Engineer: The target is the type I-A CRISPR-associated protein Csa5 from Thermoprotei, or possibly one domain of it: MQPVRYSGLSEDEVSAVRSVARGLSYFARERVYGYVDRIANAFSVTTLRQVLTEFLRDLKSEQDRGADVFMPSAKDVETFLRIAERDLSIAKVVASLALAYSWTPRKEQEEVPEEQEGGGK

The starting nanobody, numbered sequentially along its chain, is: QVQLVESGGGLVQAGGSLKVSCAASGRTFSSFGMAWFRQAPGKEREFVSGINSYGRTYYADSVKGRFTISRDNTKNTVSLQMDSLKPEDTAVYYCAAKNHKNGYIIEEKYYRYWGQGTQVTVSS

In silico complex, binder last:
Amino acid sequence: MQPVRYSGLSEDEVSAVRSVARGLSYFARERVYGYVDRIANAFSVTTLRQVLTEFLRDLKSEQDRGADVFMPSAKDVETFLRIAERDLSIAKVVASLALAYSWTPRKEQEEVPEEQEGGGK
Amino acid sequence: QVQLVESGGGLVQAGGSLKVSCAASGRTFSSFGMAWFRQAPGKEREFVSGINSYGRTYYADSVKGRFTISRDNTKNTVSLQMDSLKPEDTAVYYCAAKNHKNGYIIEEKYYRYWGQGTQVTVSS
């Protein structure tokens, strides 16, 4: 599931973008925070850094409360920001990946009742 | 659709150590948050320790520094190493699993699958 591809990234840079997207996916369905939209529509690296700082603070708070979240490393966040300095459109890529990750069926989403009620497999 | 079986309970003297383990059957073990809860006679069941699907660990204040939770996704097991045991640790210990997107690891109400429990008794 790769609706947008960004060629020219190293393996470390691709990994960093995916790491940030995975963390961001926790908030992808929470309109109250709006982080996905705010990141996608950031018009400068300065704004993007500010939004990321807020996002990571809130993500850390959720993690400390016991939410099952993926926390991007500081190294991955800085790598992502260096990509954004070269091409700010990477912010839209990471937002798209976060949405994709939030909608991709995961095994934990297999709580769908029909599997439990069907019994057979 | 997930079955959990605890083992390793028993009787141990205060200050001793014991390891309880939980074997999970079924698919998707790596996607579950796992936890240990305990219930002493006449008390409500309480959170002891948990480990989320990404490997981050959580501990109740009463066991922090003495208990260590770990998971092995290859063997579909979660273990709780209990050191410096006290008589107040005496309880039935339950292994539990929750879907990683539902709620917080420390809150019992989000756990869908439960083992039958294993007795841990710590003598003075």

Analyst: All structures here are computed, and every effect on binding is a prediction drawn from them, not a measurement.

Engineer: What does p.Ser31Trp/p.Tyr58Asn/p.Tyr104Ile do, with a substitution in each CDR?

Analyst: Predicted binding is greatly reduced. In the starting design, Ser31 rests against target Glu108, while Tyr58 hydrogen-bonds to the backbone of target Gln63 and lies on Gly66. Tyr104 hydrogen-bonds to target Glu62 and Arg65, which isoleucine's side chain cannot do. The candidate has no reliable pose, and the blame cannot be divided among its substitutions.

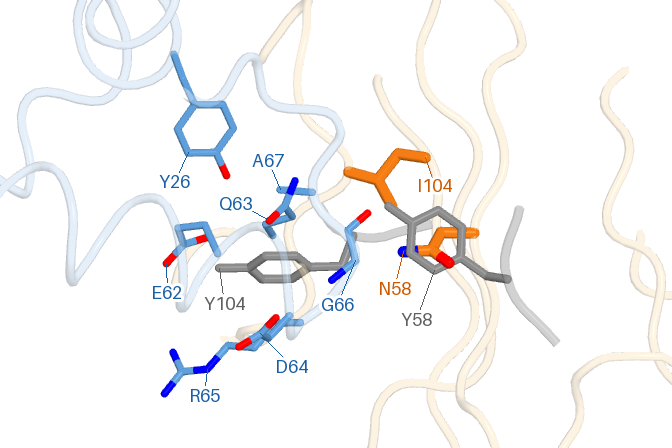
Binder p.Tyr58Asn/p.Tyr104Ile near target Glu62, Gln63, Arg65 and Gly66, with old side chains gray, new ones orange and target residues blue. In every panel, a dashed line is a polar contact in that particular model; the text follows the consensus of the predictions, so the two can differ.

Engineer: How about p.Asn52Asp/p.Asn99Val/p.Ile105Thr, in CDR2 and CDR3?

Analyst: This greatly reduces predicted binding, leaving the nanobody's placement uncertain. Binder Asn52 hydrogen-bonds to target Asp68, so aspartate would put one negative charge beside another. Asn99 lies against target Glu108, and Ile105 makes a backbone-to-backbone hydrogen bond with target Gly66. Charge repulsion is a plausible cause, but it is not tested separately.

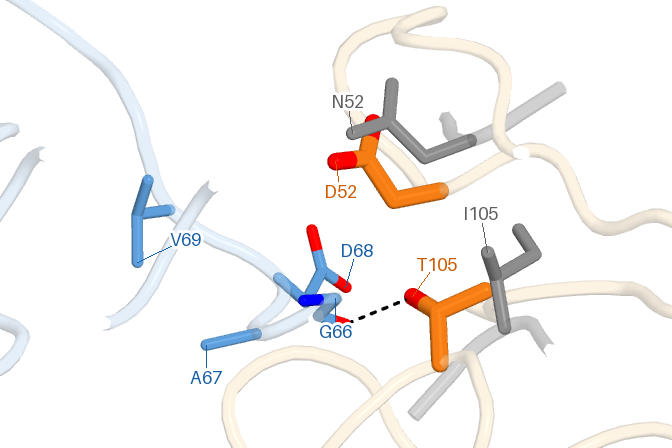
Binder p.Asn52Asp/p.Ile105Thr beside target Gly66, Ala67 and Asp68.

Engineer: And p.Ser31Thr alone, in CDR1?

Analyst: Predicted binding is essentially unchanged. The pose shifts, and threonine leans on target Arg106 where serine leaned on Glu108. The extra methyl group seems tolerated without offering an advantage, so the starting design remains the current lead.

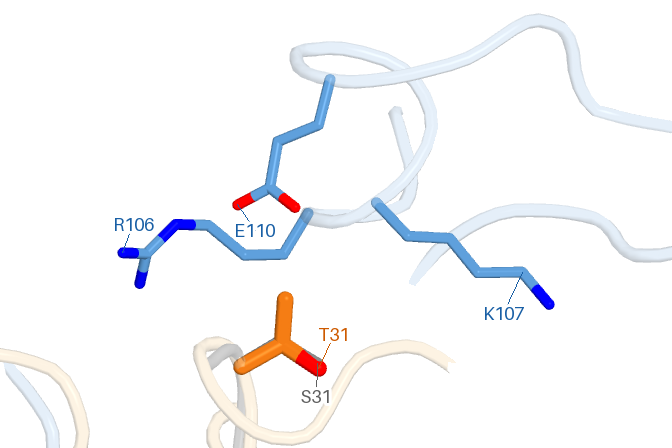
Binder p.Ser31Thr near target Arg106, Lys107 and Glu110, with the old binder laid onto the new pose.

Engineer: What happens with p.His100Phe/p.Gly103Phe/p.Tyr104Val, all in CDR3?

Analyst: Predicted binding is sharply reduced. In the current lead, His100 sits against target Asp68 and Arg106, and Gly103 just grazes target Gly66 and Ala67. The candidate adds bulky rings at both positions and removes the hydrogen-bonding hydroxyl of Tyr104. Crowding or lost polar contacts could be responsible, but no dependable pose emerges to tell them apart.

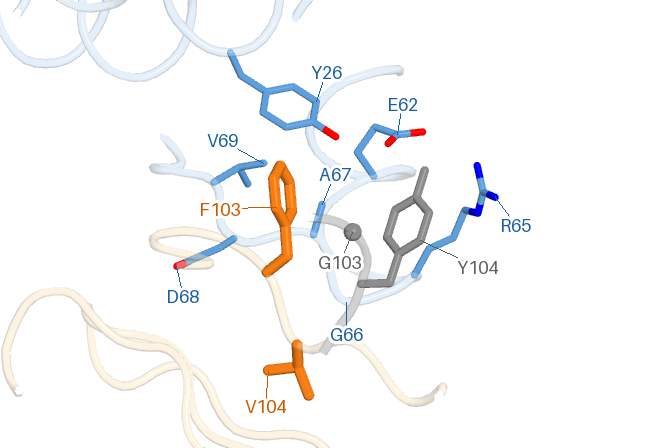
Binder p.Gly103Phe/p.Tyr104Val, laid onto the earlier pose, near target Glu62, Arg65, Gly66 and Ala67.

Engineer: How does p.Ser53His fare in CDR2?

Analyst: It reduces predicted binding. Binder Ser53 hydrogen-bonds to target Asp68 through both its backbone and its side chain. Histidine can also donate a hydrogen bond, but its ring is probably too large to reproduce that close arrangement. This is an inference, since the candidate's pose is unreliable.

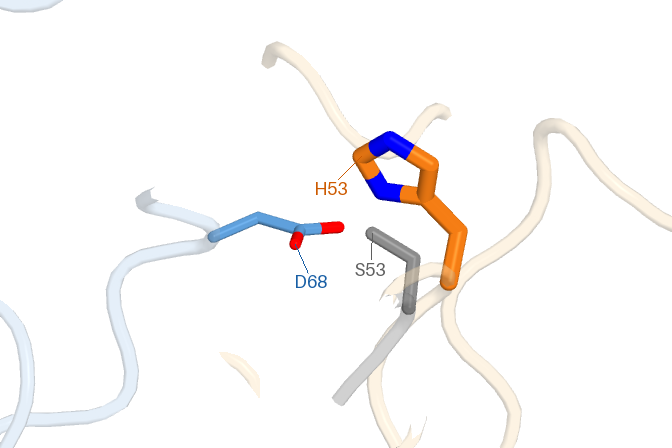
Binder p.Ser53His beside target Asp68.

Engineer: What about p.Arg112Lys, near the end of CDR3?

Analyst: Predicted binding stays about the same. Binder Arg112 only brushes target Gln116, and lysine keeps the charge without finding a lasting partner. As the pose moves, binder Lys101 meets target Arg29 and binder His100 leaves target Arg106. These changes may offset each other, and the substitution is not kept.

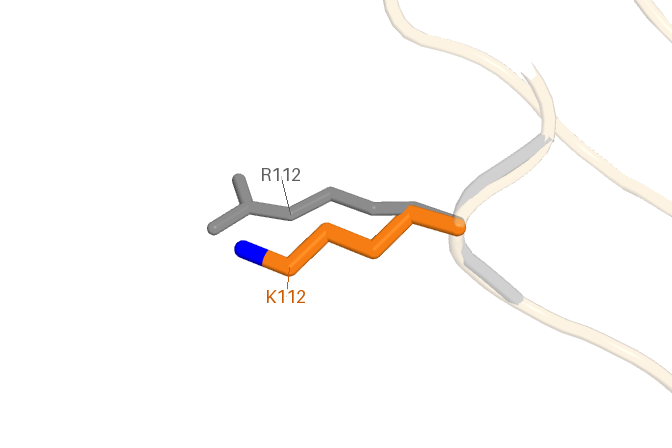
Binder p.Arg112Lys, with the old binder laid onto the new pose and no target residue close enough to draw.

Engineer: Does p.Arg56Lys in CDR2 behave any differently?

Analyst: Yes, predicted binding is improved. Binder Arg56 has a hydrogen bond to target Gln63 and a salt bridge to Asp64. Lysine loses both, although it still lies against Gln63 and is still near the like charge of target Lys60. The pose shifts, and binder His100 also loses touch with target Asp68 and Arg106. The contacts do not explain the gain, but this candidate becomes the current lead.

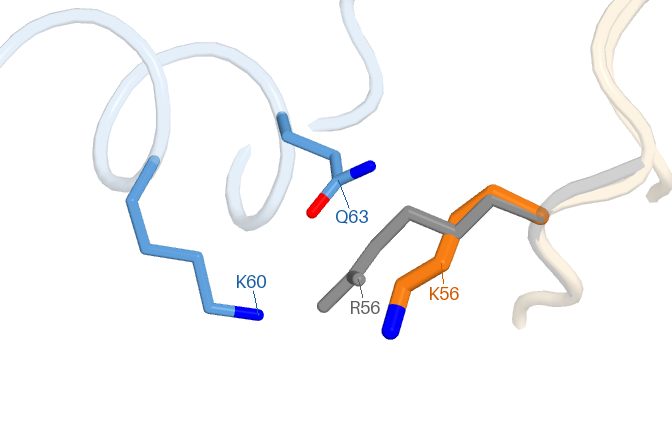
Binder p.Arg56Lys near target Lys60 and Gln63, with the old binder laid onto the new pose.

Engineer: With Lys56 in place, what does p.Tyr104Pro do in CDR3?

Analyst: Predicted binding is heavily reduced, and no convincing pose remains. Binder Tyr104 spreads over target Arg65, Gly66 and Ala67 and hydrogen-bonds to Glu62 and Arg65. Proline has neither the broad ring nor the hydroxyl, and it also constrains the backbone. The earlier isoleucine and valine lack those tyrosine features too, though they come with other substitutions.

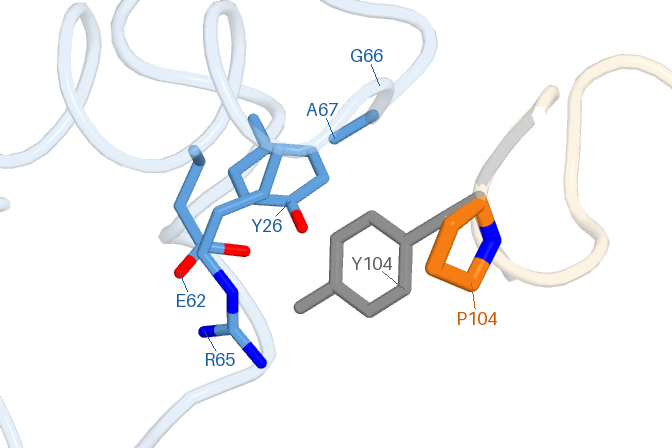
Binder p.Tyr104Pro, laid onto the earlier pose, near target Glu62, Arg65, Gly66 and Ala67.

Engineer: And next door, p.Ile105Val?

Analyst: That leaves predicted binding much as it is. Valine keeps isoleucine's backbone hydrogen bond and packing with target Gly66, while a shift in pose lets binder Asn52 bond to the backbone of target Ala67. A main-chain bond needs no particular side chain, which may be why trimming one carbon matters little. The current lead keeps Ile105.

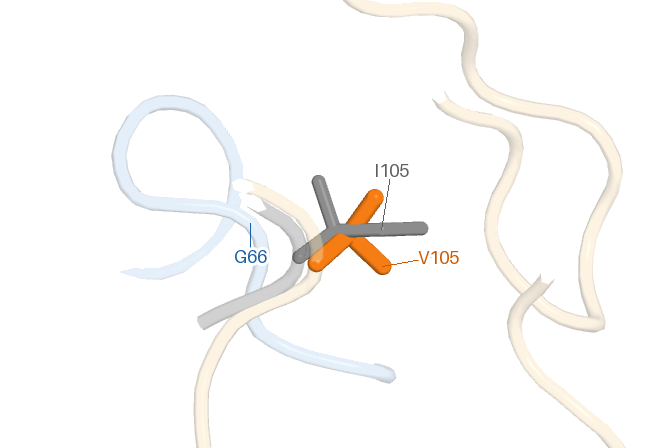
Binder p.Ile105Val beside target Gly66, with the old binder laid onto the new pose.

Engineer: What is the effect of p.Tyr58Asp in CDR2?

Analyst: Predicted binding is much reduced, with no trustworthy pose. Binder Tyr58 reaches the backbone of target Gln63 and covers Gly66, whose lack of a side chain lets a ring come close. Aspartate is probably too short to do either job. Its charge may also clash with target Asp64, but lost reach and surface would apply to the earlier asparagine as well.

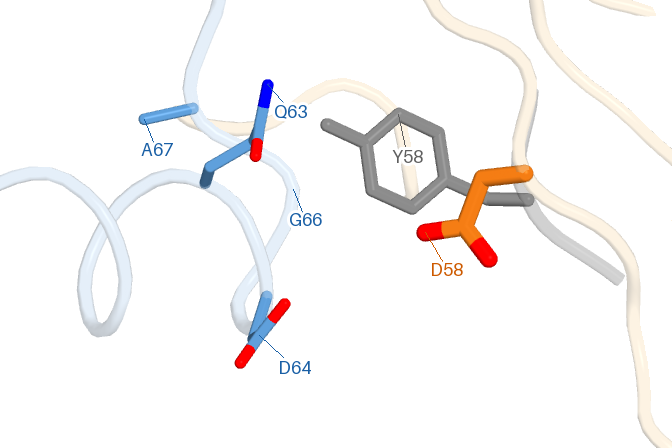
Binder p.Tyr58Asp near target Gln63, Asp64 and Gly66.

Engineer: How does the same loop take p.Tyr54Ile?

Analyst: Predicted binding is again greatly reduced. In the current lead, Tyr54 lies across target Asp68, Val69, Phe70 and Arg106, and hydrogen-bonds to Arg106. Isoleucine is hydrophobic, but it lacks the flat face and polar tip that appear to suit this mixed surface. Its own contacts are unknown because the placement is uncertain.

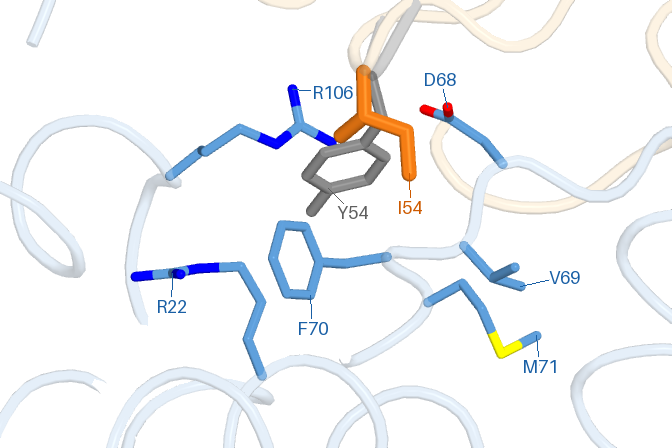
Binder p.Tyr54Ile, laid onto the earlier pose, near target Asp68, Val69, Phe70 and Arg106.

Engineer: What comes of p.Ser30Lys/p.Tyr58Asn/p.Lys98Met, spread across the CDRs?

Analyst: The result is strongly reduced predicted binding and no settled pose. Binder Ser30 and Lys98 have only glancing contact with target Arg106 and Asp68, respectively. Losing Tyr58 is a reasonable suspect, given the aspartate result. However, adding a positive charge near Arg106 or removing one near Asp68 could also contribute.

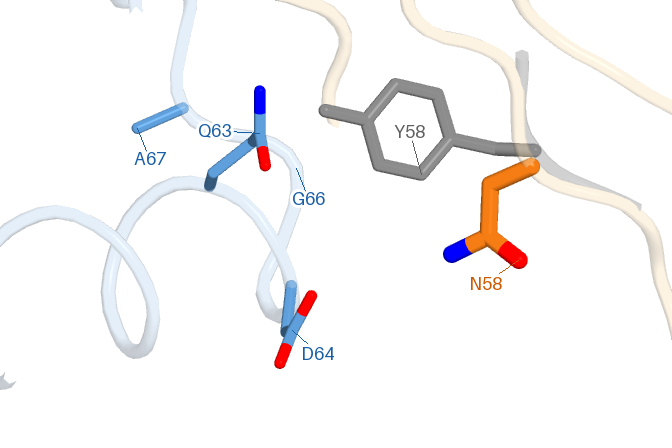
Binder p.Tyr58Asn, laid onto the earlier pose, near target Gln63, Asp64 and Gly66.

Engineer: And p.Tyr54Phe/p.Tyr58Asn/p.Ile105Met, in CDR2 and CDR3?

Analyst: Here too, predicted binding is greatly reduced, without a credible pose. Phenylalanine keeps the ring at binder position 54 but cannot hydrogen-bond to target Arg106, and methionine puts a longer, more flexible side chain by target Gly66. Because Tyr58 is replaced as well, this candidate cannot show whether either of those changes is tolerable alone.

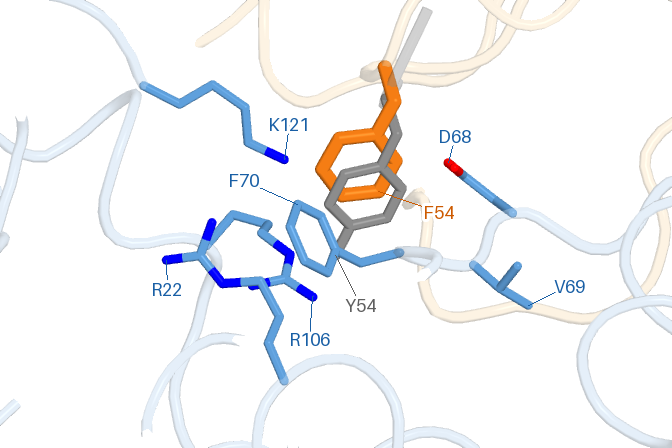
Binder p.Tyr54Phe near target Asp68, Val69, Phe70 and Arg106.

Engineer: What does p.Ile106Lys do in CDR3?

Analyst: It improves predicted binding. Binder Ile106 scarcely reaches target Arg65, and lysine has no consistent partner on the target. The pose adjusts, however, and binder His100 regains its contact with target Asp68. The benefit may be indirect, since the lysine's own contacts do not account for it. The current lead now carries Lys56 and Lys106.

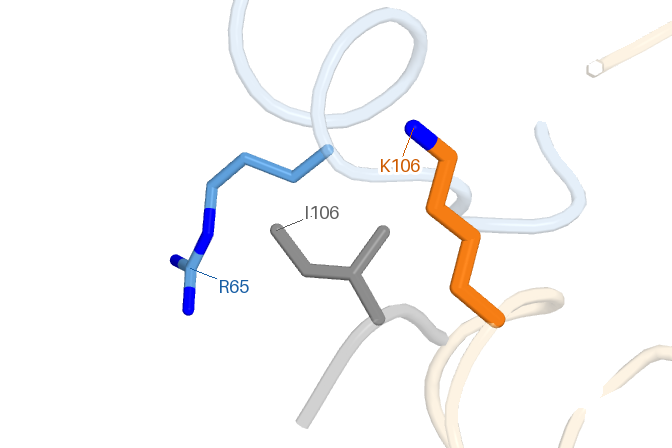
Binder p.Ile106Lys near target Arg65.

Engineer: On that background, what about p.Ser53Thr/p.Asn99His/p.His100Arg, in CDR2 and CDR3?

Analyst: Predicted binding is improved. Binder Thr53 preserves serine's hydrogen bonds to target Asp68 and adds packing there. Where Asn99 only skims target Arg106 and Gln109, His99 hydrogen-bonds to Glu108 and nestles against Glu111 and Val112. Arg100 lies on target Asp68 as histidine did, now with a fully positive side chain.

In the shifted pose, binder Arg27 also lies against target Lys107, bonds to its backbone and forms a salt bridge with Glu110. Better engagement of these acidic surfaces may explain the gain, though no single substitution can claim it. All three join the current lead.

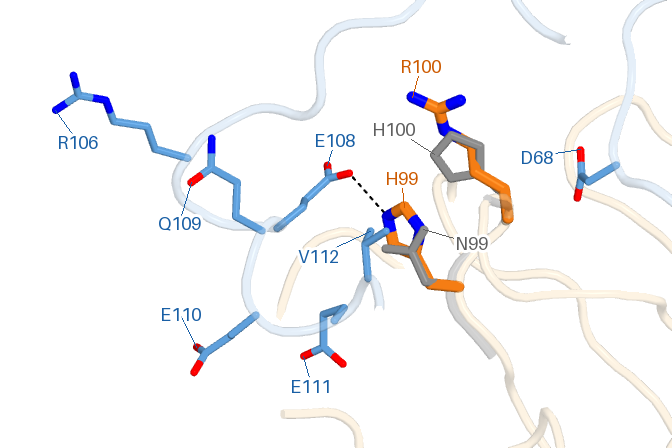
Binder p.Asn99His/p.His100Arg near target Asp68, Glu108, Glu111 and Val112.

Engineer: What about p.Lys101Arg, also in CDR3?

Analyst: Predicted binding is reduced. Binder Lys101 hydrogen-bonds to target Thr104 and the backbone of target Ser102, and rests on target Val112. Arginine loses these contacts and ends up near target Arg29, another positive charge. The pose moves, and binder Arg27 lets go of target Lys107 and Glu110. The broader head of arginine may not fit where lysine's compact amine does, so Lys101 stays.

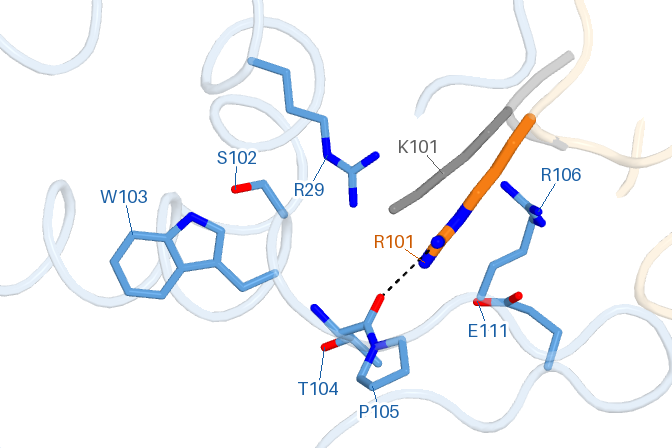
Binder p.Lys101Arg near target Arg29, Ser102 and Thr104.

Engineer: Which design comes out best overall?

Analyst: The one carrying p.Ser53Thr/p.Arg56Lys/p.Asn99His/p.His100Arg/p.Ile106Lys. Its predicted binding is greatly improved over the start, although the modelled interface is only moderately confident. Its sequence is: QVQLVESGGGLVQAGGSLKVSCAASGRTFSSFGMAWFRQAPGKEREFVSGINTYGKTYYADSVKGRFTISRDNTKNTVSLQMDSLKPEDTAVYYCAAKHRKNGYIKEEKYYRYWGQGTQVTVSS

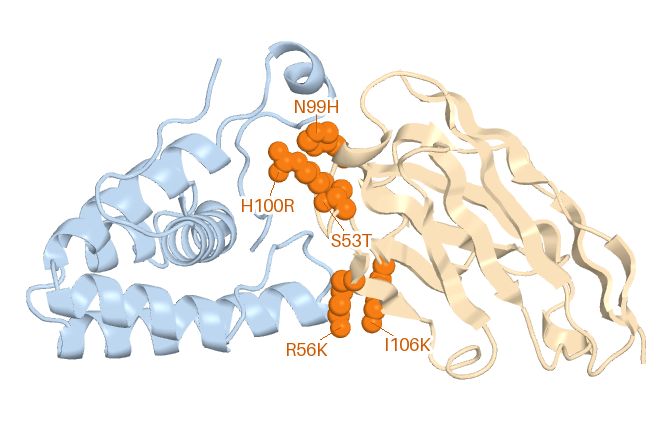
The whole final complex, with the target pale blue, the binder pale orange and side chains that differ from the start as orange spheres.

Engineer: So what does this target want from a binder?

Analyst: The predictions favor a firm hold on the target's stretch from Glu62 to Phe70. That means tyrosines at binder positions 54, 58 and 104, supplying broad rings and hydroxyls. They also favor a small hydroxyl side chain at 53 to bond with target Asp68, and isoleucine or valine at 105, whose backbone pairs with target Gly66.

Across the target's stretch from Ser102 to Pro113, they favor hydrogen-bond donors and positive charges, including binder Arg27, His99, Lys101 and Arg112. Lysine is preferred at binder positions 56 and 106, for reasons the contacts leave unclear. Thr53, His99 and Arg100 are supported only as a set.

The predictions argue against swapping those tyrosines for smaller side chains, putting a bulky ring at 53, or treating arginine and lysine as interchangeable at 56 and 101. More tentatively, they disfavor an acidic side chain facing target Asp68.